A histidine on a loop of small ribosomal subunit protein uS19 stands out at this site, with a second histidine nearby and a run of lysines and arginines alongside. The binder set against it was a helical miniprotein of 93 residues. Nothing was tested at the bench: every structure and every effect on binding is a model's prediction.

Target sequence: MAEEVELRQQHYRGKTLEELQELSVREVAQFLPSRARRTVLRNFEKVEKFLQRCEKKWQRNKDVRTHLRDMVIMPKLVGKKIYVHNGKNFQEVNVTIEMIGHRLGEFAPTRGKVSHGKAGVGATRGTRAQKK

Starting binder: SRARMQRLIQRAKNRLARKIRRIVLGFGQSELLESFLQDIREEEPQDVEGVVDDLIIVYQARMAGDPRAARRLKRQVQREFRKFQREIRRIKQ

Backbone model:
């Protein structure tokens, strides 16, 4: 309860998180940096569908997994957990208010191509290979 | 019974995954494919649409240099997904 109230009182560009979460995708776009705003407005249907999918899954207590690394982070995602594919595995991203306007993939750095072509993860690179 | 229904649903998901694999490979795309197919096989039937939508978005972006091929991929994948939806409805009746 205290954490949820504290989160809702956080601000992004002059608005509380709570205020931003009540806005439509188009309305939120007006508070985003210019590049993110253009991306969201150009792709607003995809953003809306993604948000609706997330909400539905969270209502059923299911984790959201996605490959959409270019998805702009919207206020409704703040305080939620999203698993974002990094080229090899889904990586947990705990969304914070500072992440609004950024892309999901920024917080799940790529580990290289999807297939490394070898048995066993890490066998070739070992924990000490780069030191030597 | 519930057990039979779950087996039929799993068979439907596996069939969709096989059809999508053939389509995507036929357009020369393979990156992340097995990850998408595994999601299709693992997700509840009501959540498969989200995986398919994401799959289409990813491959259309990768095929931006050939818009006609990107549209054909989308059409073919959506056709198989609609067949899957109809099959799920029949199983649950």
């Amino acid at each position: 309860m205290a954490e949820e109230v504290e989160l809702r009182q956080q601000h992004y560009r002059g608005k509380t998180l709570e205020e931003l979460q009540e806005l439509s995708v188009r309305e939120v776009a007006q508070f985003l940096p210019s590049r993110a705003r253009r991306t969201v407005l150009r792709n607003f249907e995809k953003v809306e569908k993604f948000l609706q999918r997330c909400e539905k899954k969270w209502q059923r207590n299911k984790d959201v997994r996605t490959h959409l690394r270019d998805m702009v982070i919207m206020p409704k995602l703040v305080g939620k957990k999203i698993y974002v594919h990094n080229g090899k595995n889904f990586q947990e991203v705990n969304v914070t208010i500072e992440m609004i306007g950024h892309r999901l993939g920024e917080f799940a750095p790529t580990r290289g191509k999807v297939s490394h072509g070898k048995a066993g993860v890490g066998a070739t690179r070992g924990t000490r290979a780069q030191k030597k | 019974s519930r057990a039979r229904m779950q087996r039929l649903i799993q068979r439907a998901k596996n069939r969709l995954a096989r059809k999508i694999r053939r389509i995507v490979l036929g357009f020369g795309q393979s990156e992340l494919l097995e990850s998408f197919l595994q999601d299709i096989r693992e997700e509840e039937p009501q959540d498969v649409e989200g995986v398919v939508d994401d799959l289409i978005i990813v491959y259309q972006a990768r095929m931006a240099g050939d818009p006609r091929a990107a549209r054909r991929l989308k059409r073919q994948v959506q056709r198989e997904f609609r067949k899957f939806q109809r099959e799920i409805r029949r199983i649950k009746q």

The binder's second helix lay against that histidine, the target's His67, while its third helix and the connecting loop faced mostly basic residues. Each step mutated the baseline, meaning the best design so far.

## Step 1: I57D

The binder's Ile57, in the third helix, rested against the target's Lys46 and Leu68. With I57D, predicted affinity fell sharply relative to the baseline. The aspartate formed a salt bridge with Lys46 but lost Leu68, so an ion pair was probably poor compensation for placing a charge beside that leucine.

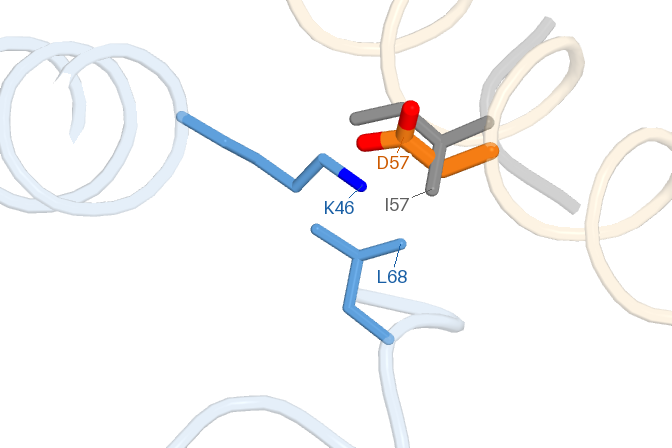
I57D beside the target's Lys46 and Leu68, with the old side chain in gray, the new one in orange and target residues in blue. Throughout, dashed lines are the polar contacts of just the one model drawn; some don't hold up in repeat predictions, and the text doesn't count them.

## Step 2: E43K+G50L

The binder's loop residue Glu43 paired with the target's Lys57 and Arg65, and the backbone of Gly50, in the third helix, hydrogen-bonded to the target's Arg53. Think of E43K+G50L as a large predicted downgrade. The model could not place this variant reliably. Lysine may have been repelled by its basic neighbours, or leucine may not have fitted where glycine sat.

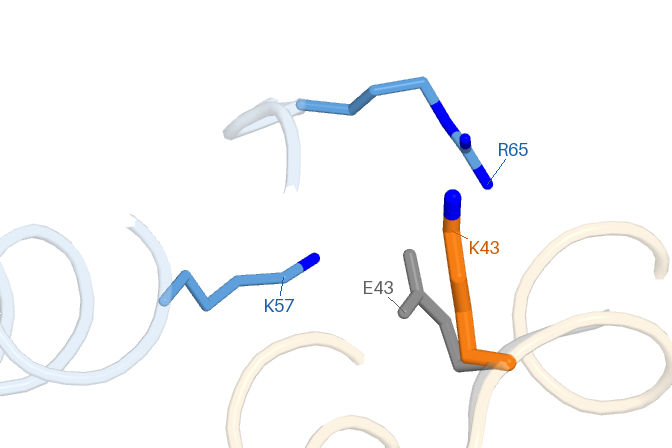
E43K laid onto the baseline pose, near the target's Lys57 and Arg65.

## Step 3: E43D

E43D shortened the same acid between the target's Lys57 and Arg65. Relative to the baseline, the variant was predicted to bind worse. Both salt bridges survived, but the binder's Asp54 lost its hydrogen bond to the target's Thr66. Perhaps the shorter side chain kept its partners only by shifting the binder.

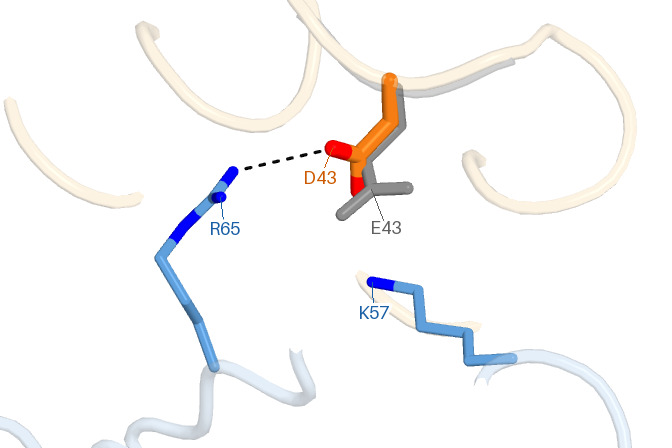
E43D with the target's Lys57 and Arg65, the old binder laid onto the new pose.

## Step 4: F36K+E43W

The binder's Phe36, in the second helix, leaned on the target's His67, while Glu43 bridged Lys57 and Arg65. F36K+E43W went in, and predicted affinity worsened greatly. No dependable pose emerged. Losing an aromatic contact and swapping an acid for a bulky ring could each have hurt.

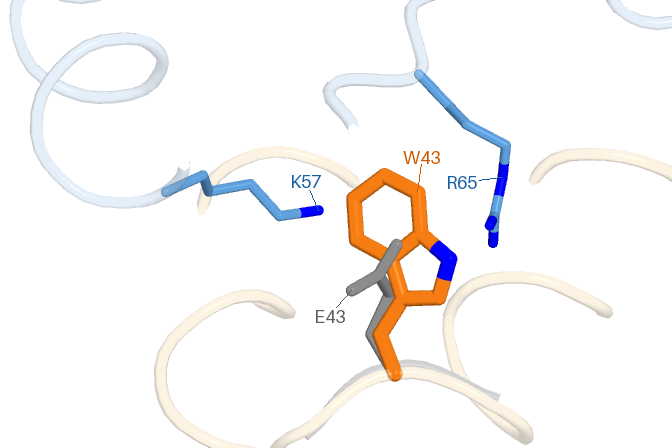
E43W laid onto the baseline pose, near the target's Lys57 and Arg65.

## Step 5: S35L+F36Q

The binder's Ser35 nestled against the target's His67 and His85 and hydrogen-bonded to both, with Phe36 also touching His67. For S35L+F36Q, computed affinity fell steeply. The binder's position became uncertain. Leucine cannot make serine's side-chain hydrogen bonds, though the loss of the phenylalanine ring may have mattered too.

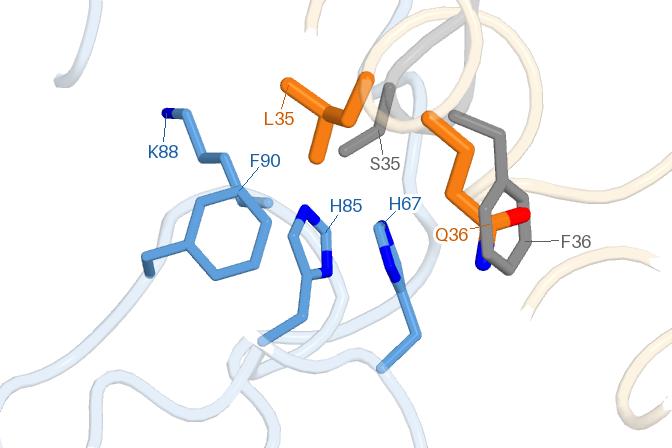
S35L+F36Q laid onto the baseline pose, with the target's His67, His85, Lys88 and Phe90.

## Step 6: S35E

S35E changed only the serine held by the target's two histidines. This amounted to a major downgrade in predicted binding. Glutamate merely grazed His67, and although the binder's Asp54 gained a hydrogen bond to that residue's backbone, Glu42, Glu44 and Gln46 lost the target's Arg65, Lys62 and Arg60, respectively. The spot was probably too tight for a long, charged side chain.

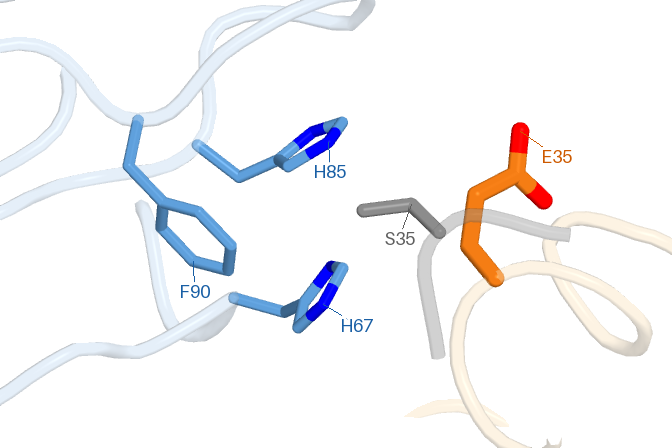
S35E with the target's His67, His85 and Phe90.

## Step 7: L32R

The binder's Leu32, in the loop before the second helix, touched the target's His67. L32R was expected to bind worse than the baseline. Arginine reached both His67 and His85, so the contacts do not explain the drop. Extra positive charge may have been unwelcome on so basic a target.

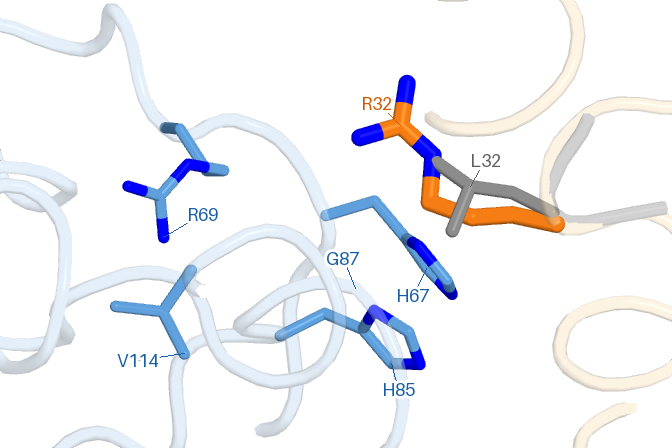
L32R with the target's His67, Arg69, His85, Gly87 and Val114.

## Step 8: E44D+A61K

The binder's loop residue Glu44 paired with the target's Arg60 and Lys62, while Ala61, in the third helix, had no steady partner. With E44D+A61K, predicted affinity improved, and this became the baseline. Asp44 kept both salt bridges, and Lys61 found the target's Asp70. That new ion pair is a plausible cause, but neither mutation was tried alone.

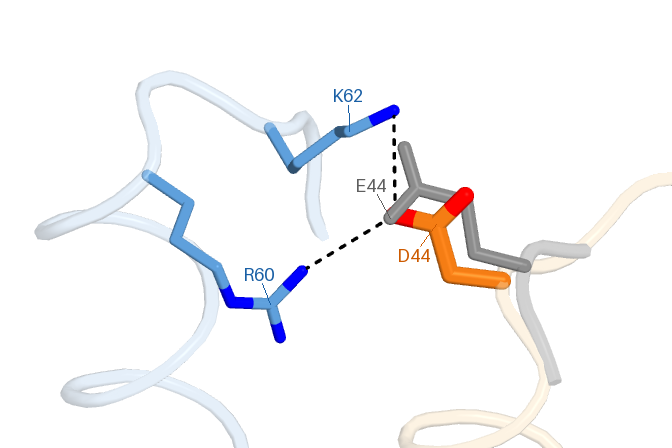
E44D with the target's Arg60 and Lys62.

## Step 9: L32I+D47Y

In the new baseline, the binder's Leu32 touched the target's His67, His85 and Gly87. Asp47, in the third helix, lay against the target's Lys57 and paired with Arg60. For L32I+D47Y, modelled affinity fell a long way. Isoleucine retained only His67, and tyrosine only Lys57. The binder's Asp44 also lost Arg60, and Gln46 traded its packing there for a hydrogen bond. Either thinner packing at the histidines or an unpaired Arg60 could have been responsible.

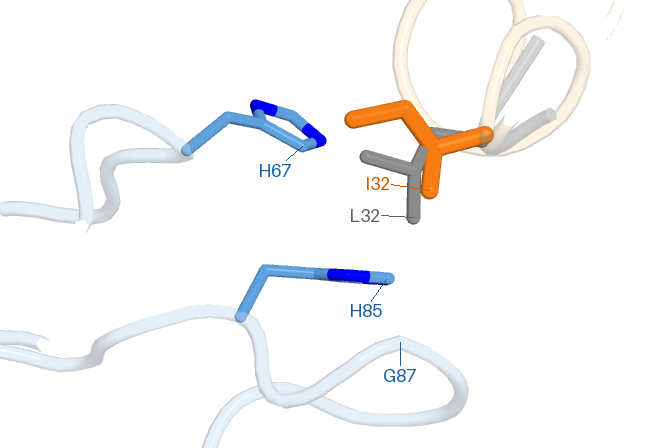
L32I with the target's His67, His85 and Gly87.

## Step 10: F36L+I57V

F36L+I57V trimmed two hydrophobic binder residues, Phe36 on the target's His67 and Ile57 on Lys46 and Leu68. The prediction was a severe downgrade. Both replacements kept their partners, while the binder's Leu32 lost the target's Gly87 and Asp54 gained a hydrogen bond to the His67 backbone. These small shifts hardly explain the result, though leucine may have covered the histidine less well than a flat ring.

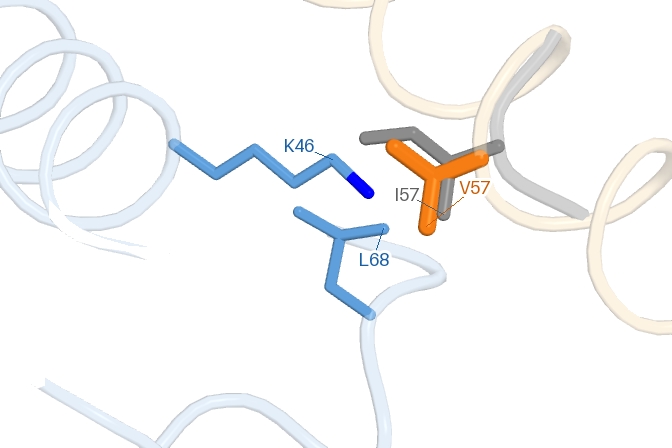
I57V with the target's Lys46 and Leu68.

## Step 11: E43Q+I57T

In this baseline, the binder's Glu43 paired with the target's Lys57, and Ile57 still met Lys46 and Leu68. E43Q+I57T was predicted to bind about the same, and was not kept. Glutamine hydrogen-bonded to Lys57, and threonine held only Leu68. The binder's Asp54 gained the His67 backbone, while Leu32 lost His67 and Asp39 lost the target's Phe90. Glutamine's preserved reach and threonine's uncharged, branched shape may have sufficed. Since threonine is valine's size, this also casts suspicion on F36L in the previous step.

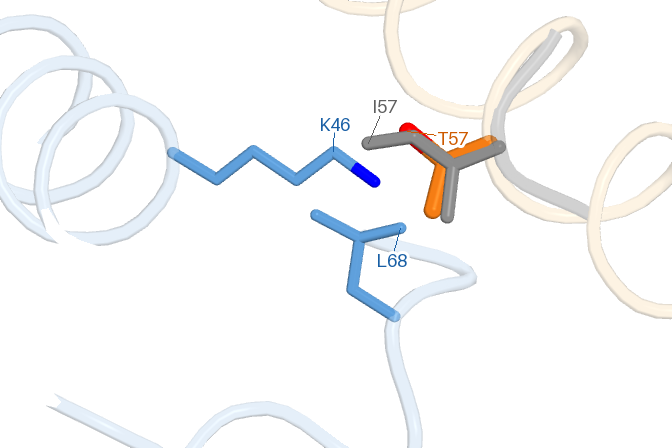
I57T with the target's Lys46 and Leu68.

## Step 12: S35D+V58S

The binder's Ser35 hydrogen-bonded to both target histidines, whereas Val58, in the third helix, only brushed His67. S35D+V58S went in, and computed affinity worsened markedly. Asp35 just skimmed His85, Ser58 stayed marginal, and the binder's Leu32 left His67. New contacts from the binder's Glu49 to the target's Lys49, and from Asp54 to His67, did not compensate. Losing the serine's hydrogen bonds was the likelier cause, though it was not isolated.

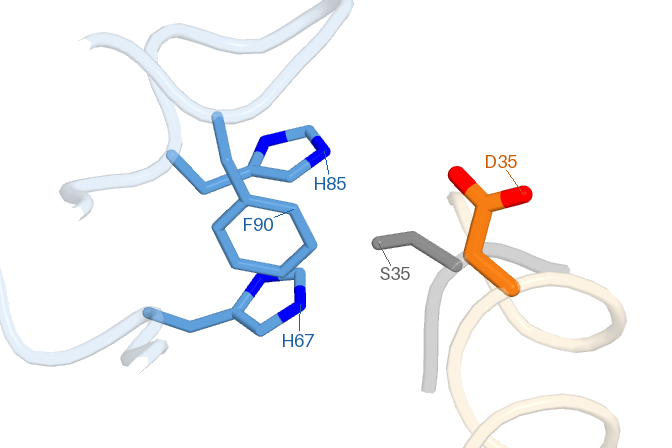
S35D with the target's His67, His85 and Phe90.

## Step 13: S35Q+K61L

S35Q+K61L replaced the binder's histidine-bound serine and the lysine paired with the target's Asp70. Predicted affinity dropped far below the baseline. The model settled on no trustworthy arrangement. Glutamine can hydrogen-bond but may have been too long, and leucine could not maintain the salt bridge.

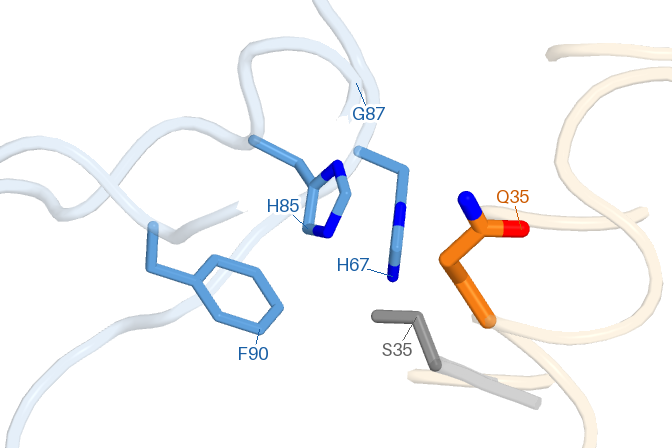
S35Q laid onto the baseline pose, with the target's His67, His85, Gly87 and Phe90.

## Step 14: D54E

The binder's Asp54, in the third helix, paired with the target's Arg53, hydrogen-bonded to Thr66 and touched Leu68. D54E came out as a predicted upgrade, and it was carried forward. Glutamate kept all of those contacts, settled against Thr66 and hydrogen-bonded to the His67 backbone. The binder's Leu32, Asp39 and Gly50 lost the target's Gly87, Phe90 and Arg53, respectively. The extra methylene probably gave a snugger fit, since the backbone bond had also appeared in variants that fared poorly.

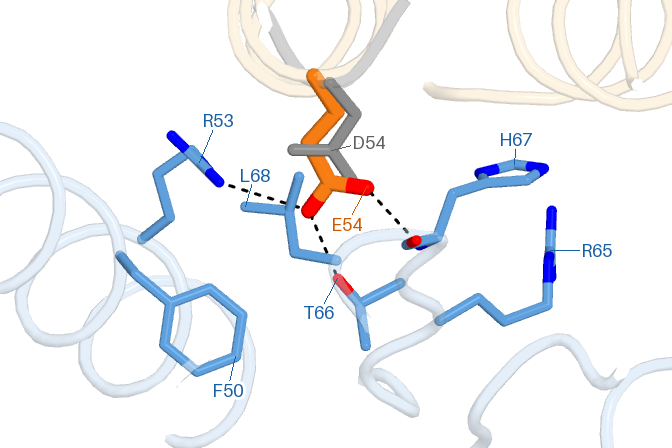
D54E with the target's Phe50, Arg53, Arg65, Thr66, His67 and Leu68.

## Step 15: D39E+E54N

The binder's Asp39, in the second helix, paired with the target's Arg65, and Glu54 engaged Arg53, Thr66, His67 and Leu68. Relative to the baseline, D39E+E54N was expected to bind worse. Glu39 left Arg65 for a hydrogen bond to His67 and contact with Phe90, and Asn54 kept only Leu68. The binder's Asp53 picked up the target's Arg53 and Leu32 regained Gly87, but Ser35 sat less closely on His67. Both substitutions gave up a salt bridge, so either could account for the predicted loss.

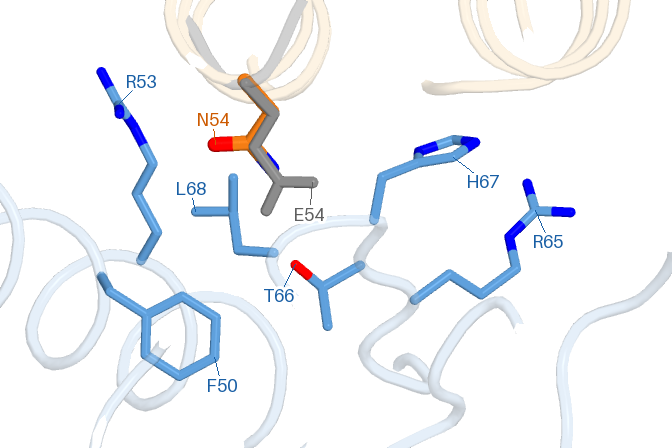
E54N with the target's Phe50, Arg53, Arg65, Thr66, His67 and Leu68.

## Step 16: E43A+D47A

The binder's Glu43 and Asp47 between them engaged the target's Lys57, Arg60 and Arg65. With E43A+D47A, modelled affinity worsened drastically. No convincing complex formed in the model, presumably because alanines left this basic patch short of polar partners.

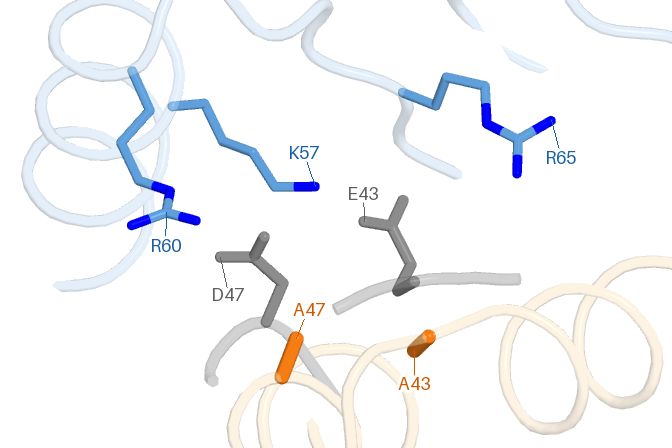
E43A+D47A laid onto the baseline pose, with the target's Lys57, Arg60 and Arg65.

## What the target wants

The best design came from step 14 and carried E44D+D54E+A61K. It was predicted to bind far better than the start, with a confidently modelled interface.

Final binder: SRARMQRLIQRAKNRLARKIRRIVLGFGQSELLESFLQDIREEDPQDVEGVVDELIIVYQKRMAGDPRAARRLKRQVQREFRKFQREIRRIKQ

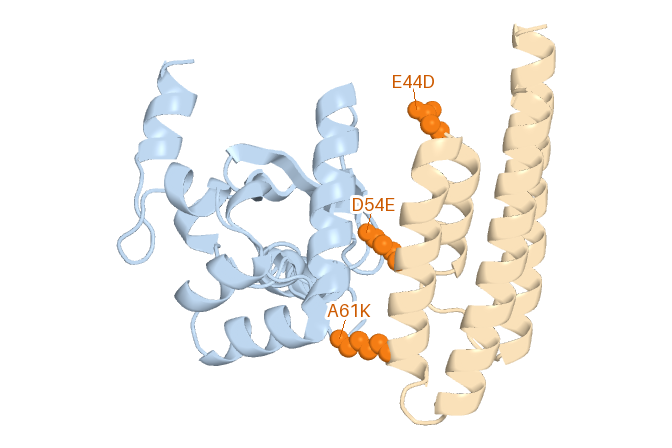
The final complex, with the target in pale blue, the binder in pale orange and side chains that differ from the start as orange spheres.

At the target's His67 and His85, the predictions favor a small hydrogen-bonding serine at binder position 35, flanked by Leu32 and Phe36. Every variant replacing that serine fared far worse, although only glutamate was tried alone.

Along the target's Lys57, Arg60, Lys62 and Arg65, they favor the binder's acidic row of Asp39, Glu42, Glu43, Asp44 and Asp47. Length appears to matter as well as charge: glutamate beat aspartate at position 43, where glutamine was tolerated in a pair, and again at 54, facing the target's Arg53 and the stretch from Thr66 to Leu68. Binder position 57 suits an uncharged, branched side chain against the target's Leu68, and lysine at 61 offers a partner for the target's Asp70.

The predictions argue against enlarging the binder's Ser35, putting arginine at 32 or aspartate at 57, and stripping acids from the basic patch without leaving a polar partner in their place.